# Nanobody design against a bacterial four helix bundle protein

The target was a four helix bundle protein from bacteria.

Target sequence: MKDFRKLNVWQKAHELALEVYGATASFPRDEIYGLTSQIRRACVSIPANIAEGCGGQGDAEFGRFLQIAMGSASELEYHLILARELGFLKEEDSASLNKQVTEVKRMITVLIQRVKRLAVGSQPSTLRSQRSAVAESR

Starting nanobody, numbered sequentially along the chain: QVQLQESGGGLVQPGGSLRLSCIASGRIDDGFVIGWFRQVPGKERTFVSGIQLLDDSLYYVNSVKGRFTISRDRAKNTVYLQMNSLKPEDTAVYYCAAILVLLSKKYWGQGTQVTVSS

Predicted starting complex, target first:
């Protein structure tokens, strides 16, 4: 079991969520139905899924929640771009948030790749040798 | 590669109604948001309303919510803006826009004038 607070990716995802809440506070109050909510839900889901993966058992489950977190990061990226295109997000805020989303996505990718390497290294060798299988059945 | 054609503008008295139409053609898929911006002379175009084609999420600015309704007809590739309870402050050129969000690309129609005056 991992302490998610010690993961750099969680810390960066958490900081990103705080920045997103700050940036969306100036959006038109409740009149852009769904956009503020979509952005905020996506940004919170990133650190939440990383944390949930840390509470589970084994590297396979951690990898699964990292994939869910990556999906949330992509959703956040999409809606941040949309918010800029609709004129609700200033260019300087958009550039800063996009940089942070990209950094978080890179960190998640590295962890997913590490988890895959660990899973390959622990794979059973039952199909490694037909001769070994025949010898055991004797 | 995307073409947009607006119609439905005109002159109307305060409290009146108009329905704008935007026919979209070309390479339009679910990655687009289609909607309406408006422009008063000397000012930037500002967002009015839009619909996300992927899931039909609807977006409105505060000043038109409750008065304007966006909708689409998938079969005709047409997006409509029903404008009710029109006010003099709604006077503007209304542009249909198709936004390919992930590429930050906007396509514009030619605009249609809406004038609300007594």
């Amino acid at each position: 079991m991992k302490d998610f607070r010690k993961l750099n990716v969680w810390q960066k995802a958490h900081e990103l969520a705080l920045e997103v809440y700050g940036a969306t506070a100036s959006f038109p109050r409740d009149e852009i139905y769904g956009l503020t909510s979509q952005i905020r839900r996506a940004c919170v889901s990133i650190p939440a899924n990383i944390a949930e993966g840390c509470g589970g058992q084994g590297d396979a489950e951690f990898g699964r929640f990292l994939q869910i977190a990556m999906g949330s990061a992509s959703e956040l990226e999409y809606h941040l771009i949309l918010a800029r295109e609709l004129g609700f997000l200033k260019e300087e805020d958009s550039a800063s948030l996009n940089k942070q989303v990209t950094e978080v996505k890179r960190m998640i990718t590295v962890l997913i790749q590490r988890v895959k390497r660990l899973a390959v290294g622990s794979q059973p060798s039952t199909l490694r040798s037909q001769r070994s299988a025949v010898a055991e059945s004797r | 590669q995307v073409q947009l054609q607006e119609s439905g503008g005109g002159l109307v008295q305060p409290g009146g109604s108009l329905r704008l139409s935007c026919i979209a053609s070309g390479r339009i898929d679910d990655g687009f948001v289609i909607g309406w911006f408006r422009q008063v002379p000397g000012k930037e175009r500002t967002f009015v309303s839009g619909i996300q084609l992927l899931d039909d999420s609807l977006y409105y600015v505060n000043s038109v919510k409750g008065r304007f309704t966006i909708s689409r007809d998938r079969a005709k590739n047409t997006v409509y803006l029903q404008m009710n309870s029109l006010k003099p402050e709604d006077t503007a050129v209304y542009y249909c826009a198709a936004i390919l969000v992930l590429l930050s690309k906007k396509y514009w129609g030619q605009g249609t004038q809406v004038t609300v005056s007594s």

All structures and binding outcomes here were predicted by computer, not measured.

## 1. Val33Leu + Ile99Ala

The Val33Leu + Ile99Ala mutant, modelled with the target, appeared to bind far more weakly than the starting nanobody. Val33 in CDR1 had rested against target Leu82, and Ile99 in CDR3 against target Glu85. Enlarging one and trimming the other may have spoiled the fit to that helix, but no reliable complex emerged. The starting nanobody remained the template, meaning the best design so far.

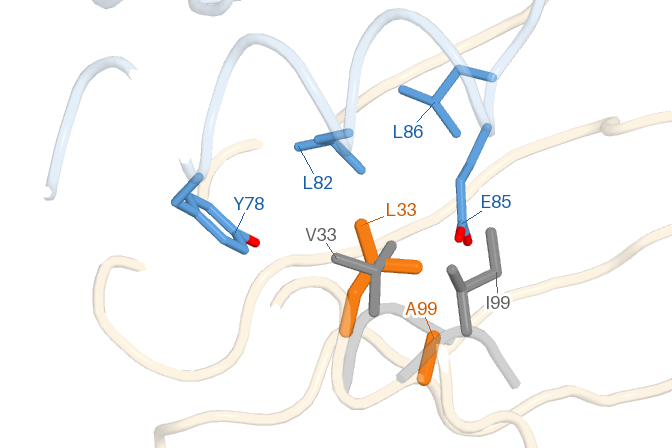
Val33Leu + Ile99Ala near target Tyr78, Leu82, Glu85 and Leu86, with old side chains grey, new ones orange and target residues blue. Here and below, any dashes link polar atoms that lie close in one sampled model; the text follows the consensus of the predictions, so the two can differ.

## 2. Leu58Tyr + Tyr59Ile

Next came Leu58Tyr + Tyr59Ile in CDR2, with predicted binding about as tight as the template's. Either residue at 58 only grazed target Tyr33. Tyr59 had lain against target Leu35 and Leu82 and hydrogen-bonded to Gln38, whereas Ile59 met Leu86. Binder Val61 gained target Phe88, while binder Gln52 stopped packing against target Tyr78. Gains and losses perhaps balanced, and the template was kept.

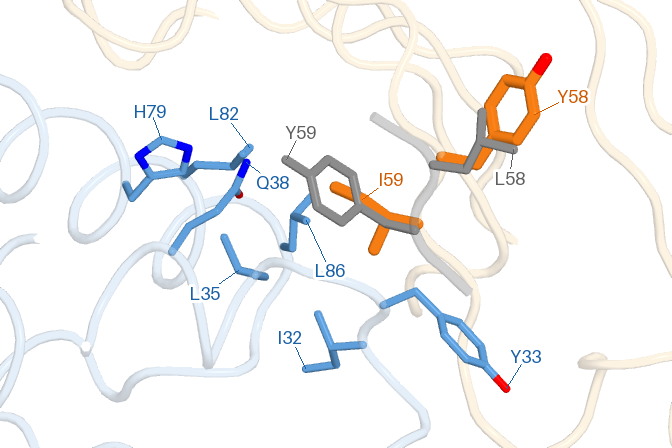
Leu58Tyr + Tyr59Ile with target Tyr33, Leu35, Gln38, Leu82 and Leu86.

## 3. Val101Leu + Lys106Asn

Introducing Val101Leu + Lys106Asn into CDR3 sharply lowered predicted affinity, and the pair was dropped. Val101 had nestled among target Tyr78, Ile81 and Leu82, while Lys106 formed a salt bridge with target Glu85 and a hydrogen bond to its backbone. Leucine might have crowded the patch, or the shorter asparagine fallen short of Glu85, but the placement was too uncertain to tell.

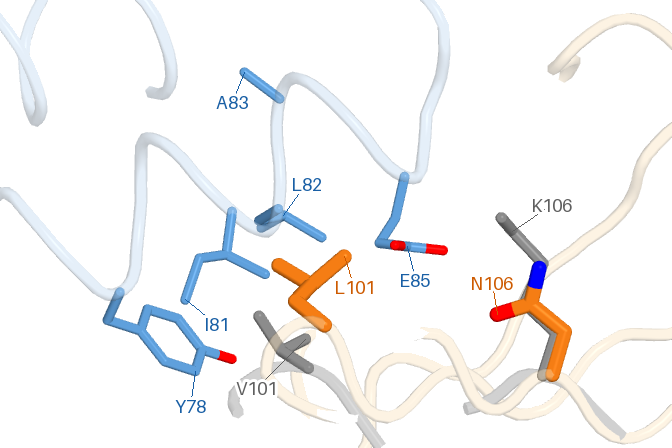
Val101Leu + Lys106Asn laid onto the template's pose, beside target Tyr78, Ile81, Leu82 and Glu85.

## 4. Ser57Arg + Tyr59Glu + Ile99Gly + Ser104Tyr

The Ser57Arg + Tyr59Glu + Ile99Gly + Ser104Tyr mutant seemed a much weaker binder in the model and was discarded. Binder Ser57 and Tyr59 had hydrogen-bonded to target Gln38, and Ile99 and Ser104 had engaged target Glu85. Placing a carboxylate beside the target's leucines was plausibly costly, though four mutations and no dependable structure left the cause open.

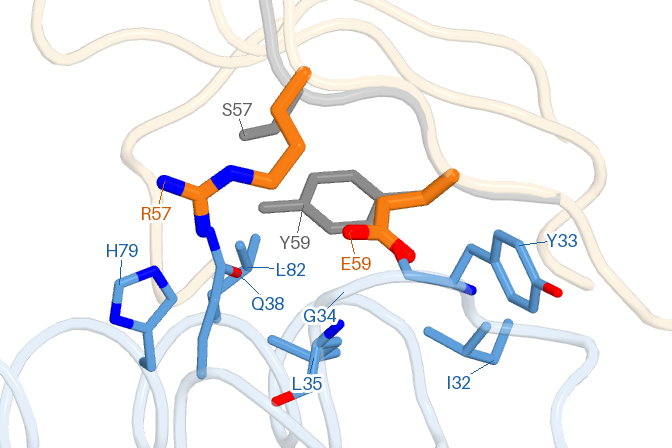
Tyr59Glu and Ser57Arg laid onto the template's pose, near target Leu35, Gln38 and Leu82.

## 5. Gln52Trp + Ser57Thr

With Gln52Trp + Ser57Thr in CDR2, predicted binding was far looser, so the template stood. Gln52 had both leaned on target Tyr78 and hydrogen-bonded to it, and Ser57 had bonded to target Gln38. Threonine kept a hydroxyl, making the bulky tryptophan the more drastic change, but the model could not place this mutant well enough to test that suspicion.

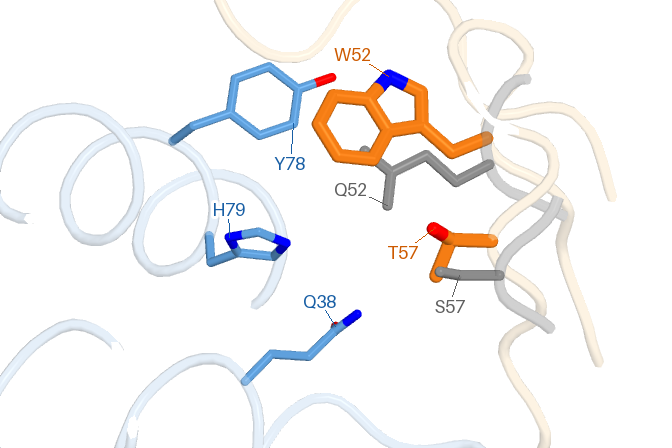
Gln52Trp + Ser57Thr beside target Gln38, Tyr78 and His79.

## 6. Tyr59Pro + Ile99Tyr

Introducing Tyr59Pro + Ile99Tyr greatly reduced computed affinity and gave no trustworthy complex. Proline removed the ring that had covered target Leu35 and Leu82, and may have distorted the CDR2 strand. Tyrosine at 99 also needed more room beside target Glu85 than isoleucine had. Neither was retained.

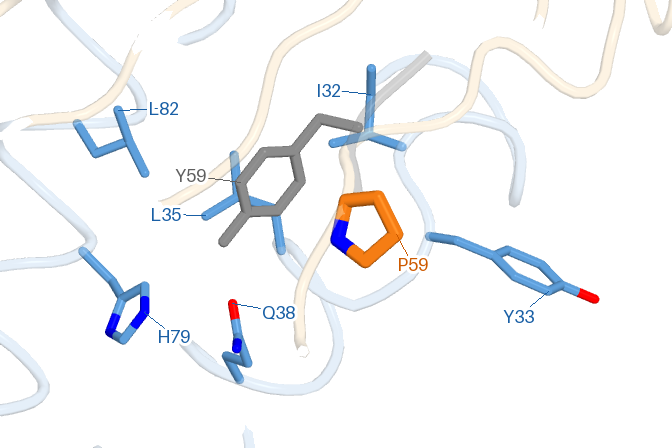
Tyr59Pro laid onto the template's pose, among target Ile32, Leu35, Gln38 and Leu82.

## 7. Gly31Asn + Leu54Lys

The Gly31Asn + Leu54Lys mutant was modelled as a stronger binder and became the template. Position 31 in CDR1 only brushed target Tyr78 before and after, and neither residue at 54 in CDR2 made lasting contact. Lysine may have suited an exposed position better than leucine, but the contacts did not explain the gain.

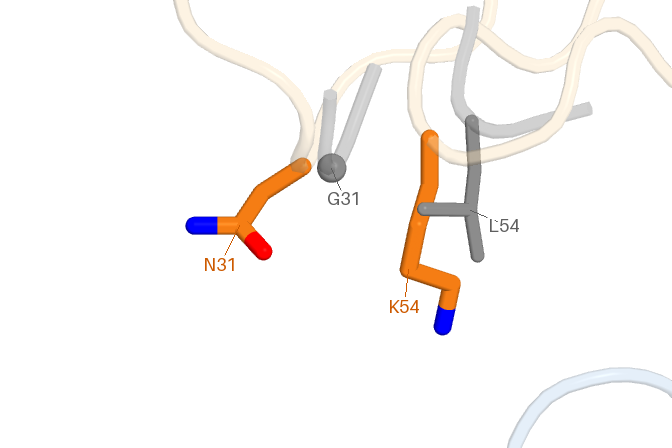
Gly31Asn + Leu54Lys, with no target residue near enough to be drawn.

## 8. Gln52Asp + Lys106His

Testing Gln52Asp + Lys106His gave looser predicted binding than the new template. Asp52 preserved both the hydrogen bond and the packing with target Tyr78. His106 still touched and hydrogen-bonded to target Glu85, but lacked lysine's salt bridge and its bond to the backbone. Those losses possibly mattered in this setting, and the template was unchanged.

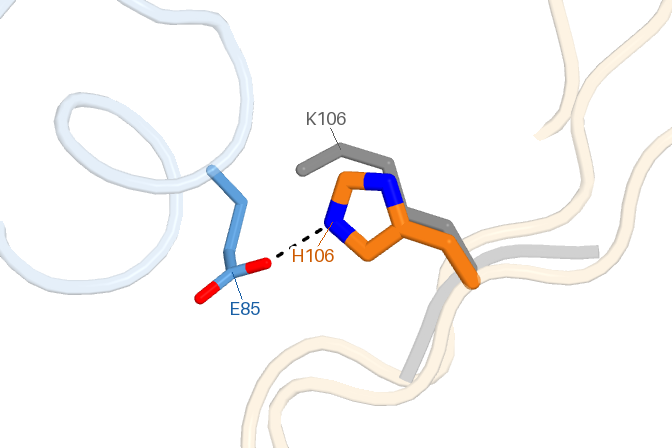
Lys106His beside target Glu85.

## 9. Ser57Asn + Tyr59Gly

Introducing Ser57Asn + Tyr59Gly cut predicted affinity steeply, and both were left behind. Asn57 scarcely reached target Gln38, to which serine had hydrogen-bonded. Gly59 gave up all of tyrosine's contacts with target Leu35, Gln38 and Leu82. CDR2 had thus lost polar and hydrophobic support together, which probably explained the fall.

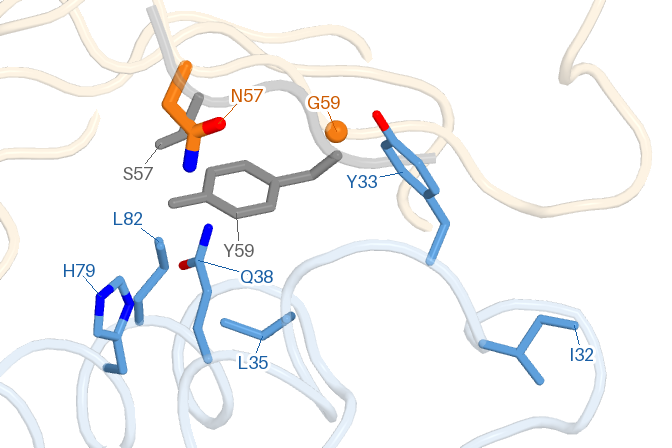
Ser57Asn + Tyr59Gly facing target Leu35, Gln38 and Leu82.

## 10. Leu58Asp + Ile99Leu

The Leu58Asp + Ile99Leu mutant appeared weaker in the model and was not adopted. Asp58 lost the faint contact with target Tyr33. Leu99 no longer rested on target Glu85 and only skimmed Leu82 and Leu86, while binder Val33 lost target Leu82. Since leucine and isoleucine differ only in branching, shape may have mattered at 99, although Asp58 could have contributed.

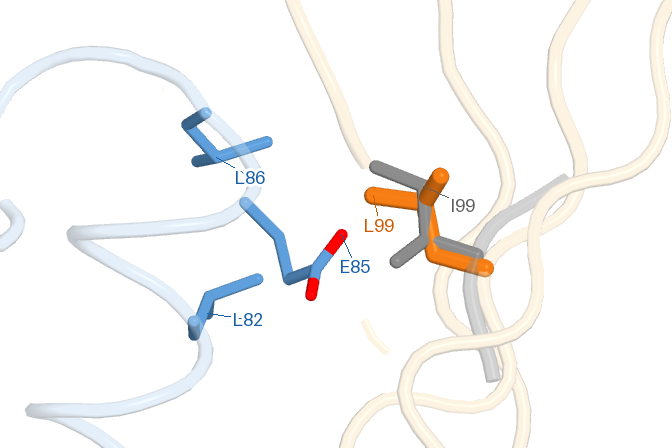
Ile99Leu near target Leu82, Glu85 and Leu86.

## 11. Ser57Arg + Ser104Asn

For Ser57Arg + Ser104Asn, computed binding was much looser than the template's, and the pair was rejected. Arg57 hydrogen-bonded to target Gln38 and lay against it, but brought its positive charge close to target Arg41. Ser104 had bonded to target Arg84 and Glu85, whereas Asn104 held only Arg84. Either the placement of that charge or the missing Glu85 bond could have been responsible.

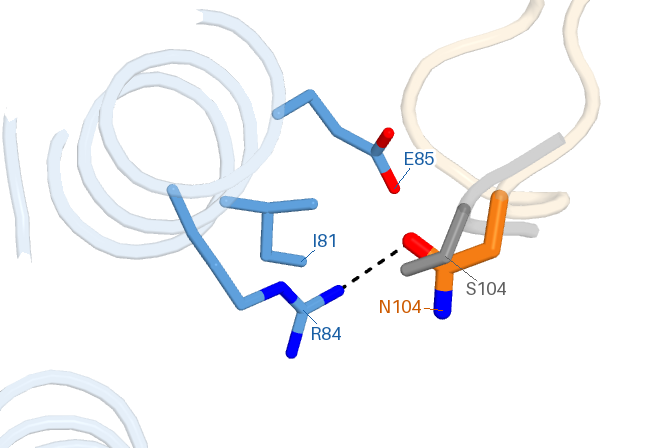
Ser104Asn beside target Ile81, Arg84 and Glu85.

## 12. Tyr59Phe + Ser104Asn

Introducing Tyr59Phe + Ser104Asn lowered predicted affinity drastically, leaving the template in place. Phenylalanine lacked the hydroxyl available for bonding to target Gln38, and asparagine again replaced the serine that had linked target Arg84 and Glu85. No convincing complex formed. Ser104Asn was common to this mutant and the previous one, which cast suspicion on it without isolating it.

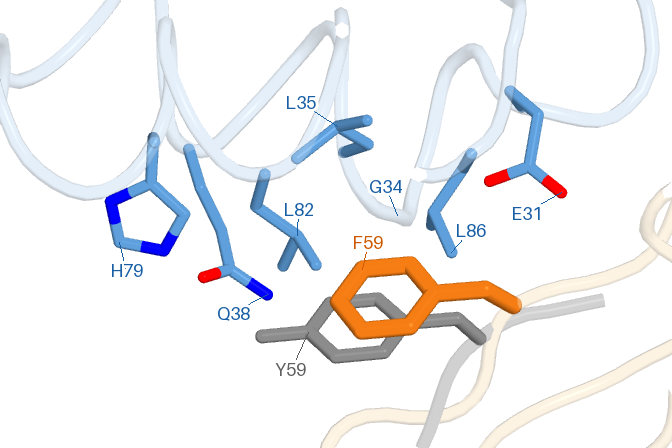
Tyr59Phe near target Leu35, Gln38, Leu82 and Leu86.

## 13. Tyr59Phe + Val101Leu + Leu102Phe + Lys106Tyr

The Tyr59Phe + Val101Leu + Leu102Phe + Lys106Tyr mutant was seemingly a far weaker binder, with no settled position in the model. Besides removing the hydroxyl at 59, it enlarged both CDR3 residues resting on target Tyr78 and replaced the lysine paired with target Glu85. Crowding along that helix was one plausible cause. None of the mutations was kept.

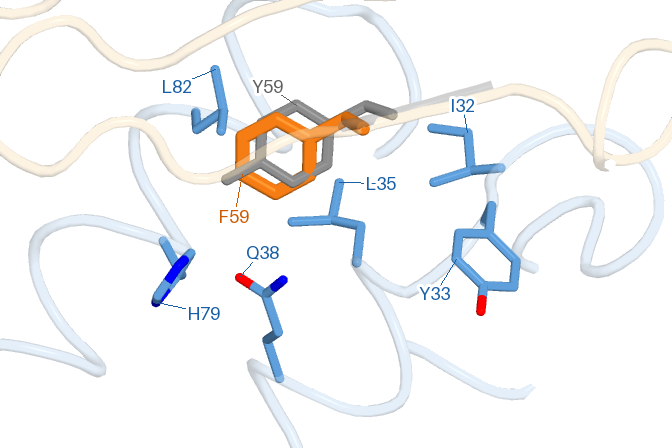
Tyr59Phe with target Ile32, Leu35, Gln38 and Leu82.

## 14. Ser57Asn + Lys106Gln

When Ser57Asn + Lys106Gln was evaluated, predicted binding was far looser, and the template stayed. Asparagine at 57 had already made poor contact with target Gln38 in mutant 9, and glutamine could not reproduce lysine's salt bridge with target Glu85. Both polar attachments may have weakened, although the structure was too uncertain to show it.

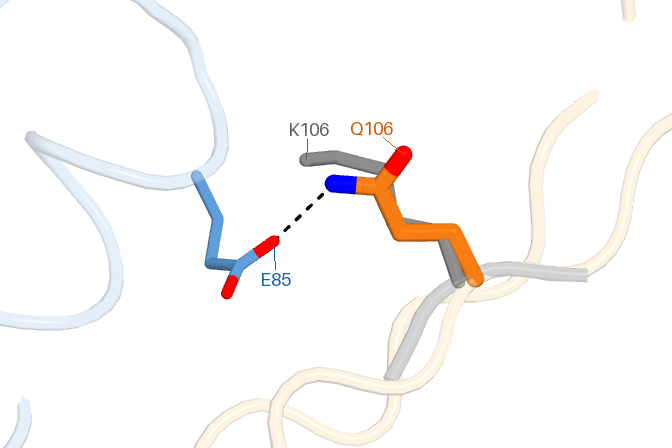
Lys106Gln next to target Glu85.

## 15. Asn31Met + Gln52Tyr

Introducing Asn31Met + Gln52Tyr caused a large drop in computed affinity, so neither was carried forward. Met31 lost the marginal contact with target Tyr78. Tyr52 still packed against Tyr78 but made no hydrogen bond to it, and binder Tyr59 stopped packing on target Gln38. Together with the earlier tryptophan, this suggested that a large ring was a poor substitute for a compact polar group at 52.

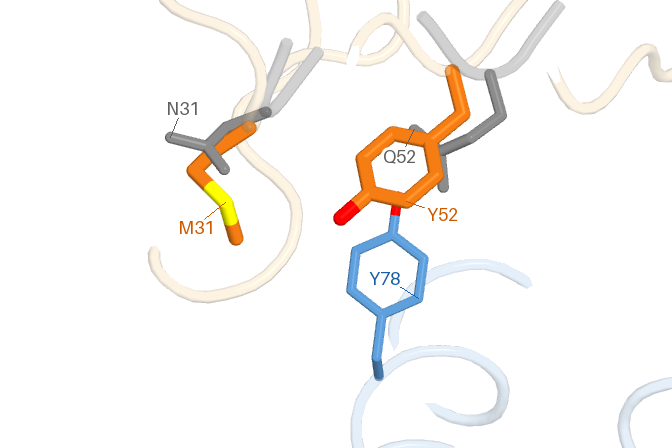
Asn31Met + Gln52Tyr beside target Tyr78.

## 16. Gln52Asp + Ser57Lys + Tyr59Trp + Lys106His

The Gln52Asp + Ser57Lys + Tyr59Trp + Lys106His mutant was predicted to bind more strongly and became the template. Asp52 held target Tyr78, and His106 held target Glu85 without a salt bridge. Neither Lys57 nor Trp59 bonded to target Gln38, but Trp59 added target Ile32 to Leu35 and Leu82. Binder Phe47 and Val61 also reached Ile32, and Val61 met target Glu31. Binder Val33 lost target Leu82, and binder Ser104 lost target Arg84.

Mutant 8 had carried Asp52 and His106 on the same template, so the turnaround came from adding Lys57 and Trp59. Broader hydrophobic contact with the target's Ile32 loop was a likely reason.

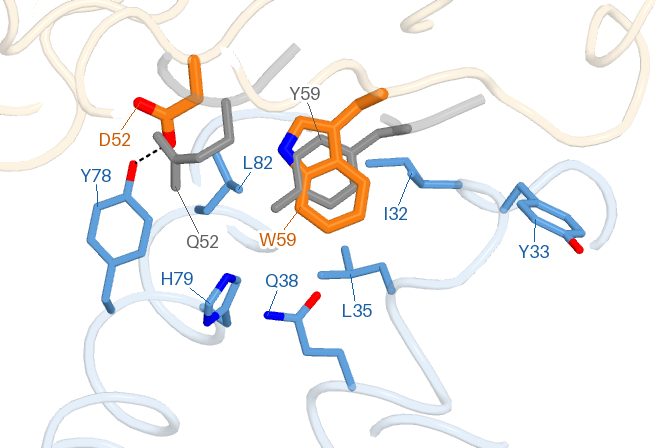
Tyr59Trp and Gln52Asp with target Ile32, Leu35, Gln38, Tyr78 and Leu82.

## 17. Asn31Gly + Trp59Leu

With Asn31Gly + Trp59Leu, predicted binding was tighter than the template's, and this mutant replaced it. Position 31 returned to glycine, with no stable contact either way. Leu59 kept target Ile32 but released Leu35 and Leu82, and binder Val61 lost Ile32. In exchange, binder Lys57 hydrogen-bonded to target Gln38, and binder Asn62 to the backbone of target Arg29 and Glu31. The smaller leucine may have let the framework settle against the loop, though its effect was not isolated.

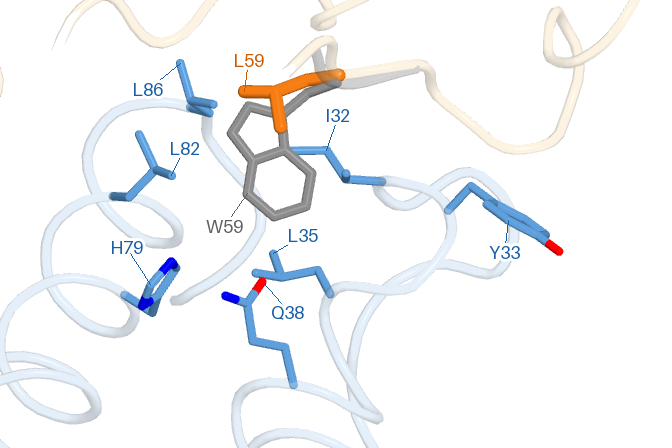
Trp59Leu among target Ile32, Leu35, Gln38 and Leu82.

## 18. Val101Ala + His106Tyr

Introducing Val101Ala + His106Tyr sharply reduced predicted affinity, and the template was retained. Val101 had sat against target Tyr78 and Leu82, and His106 had hydrogen-bonded to target Glu85. Alanine may have left a gap, and tyrosine may have been too bulky, but no reliable complex was available to distinguish the two.

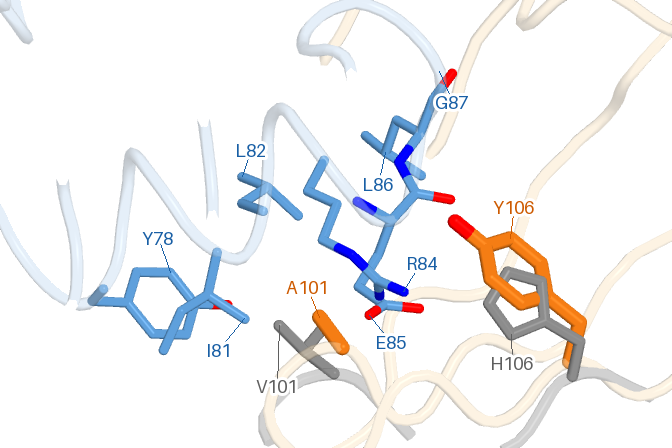
Val101Ala + His106Tyr laid onto the template's pose, near target Tyr78, Ile81, Leu82 and Glu85.

## The final design and what the target wanted

Mutant 17 was the best overall, with a confidently modelled interface and far stronger predicted binding than the starting nanobody. Its net mutations were Gln52Asp + Leu54Lys + Ser57Lys + Tyr59Leu + Lys106His.

Final sequence: QVQLQESGGGLVQPGGSLRLSCIASGRIDDGFVIGWFRQVPGKERTFVSGIDLKDDKLLYVNSVKGRFTISRDRAKNTVYLQMNSLKPEDTAVYYCAAILVLLSKHYWGQGTQVTVSS

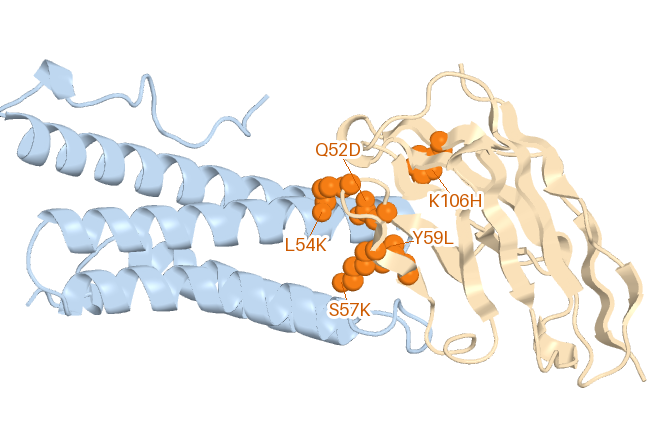
The whole final complex, with the target pale blue, the binder pale orange and side chains that differ from the start as orange spheres.

Along the target's helix from Tyr78 to Leu86, the predictions favoured closely fitting hydrophobic residues with polar partners alongside. Binder Val101 and Leu102 covered target Tyr78, Ile81 and Leu82, while framework Phe37 and Phe47 covered Leu86. Target Tyr78 also took a hydrogen bond from binder Asp52 and packing from Lys54. Target Glu85 was served by hydrogen bonds from binder Ser104 and His106, so a salt bridge was dispensable.

At the target's loop from Arg29 to Tyr33, they favoured hydrophobic cover for Ile32, supplied by binder Leu59 and Phe47, and a preserved framework. Binder Tyr60, Asn62 and Ser63 hydrogen-bonded to this loop, and Val61 and Lys65 lay against it. Nearby, target Gln38 could pair with serine or lysine at binder position 57.

The predictions argued against large aromatics at binder position 52, arginine, asparagine or threonine at 57, and glycine, proline or glutamate at 59. Phenylalanine at 59 also fared badly, but only alongside suspect CDR3 mutations. Every mutant that replaced Ile99, Val101 or Ser104, or put asparagine, glutamine or tyrosine at 106, lost predicted affinity. Because mutations always came in groups, these were cautions about combinations, but overall the predictions favoured preserving the shape of CDR3 while adjusting CDR2 toward the target's Ile32 loop.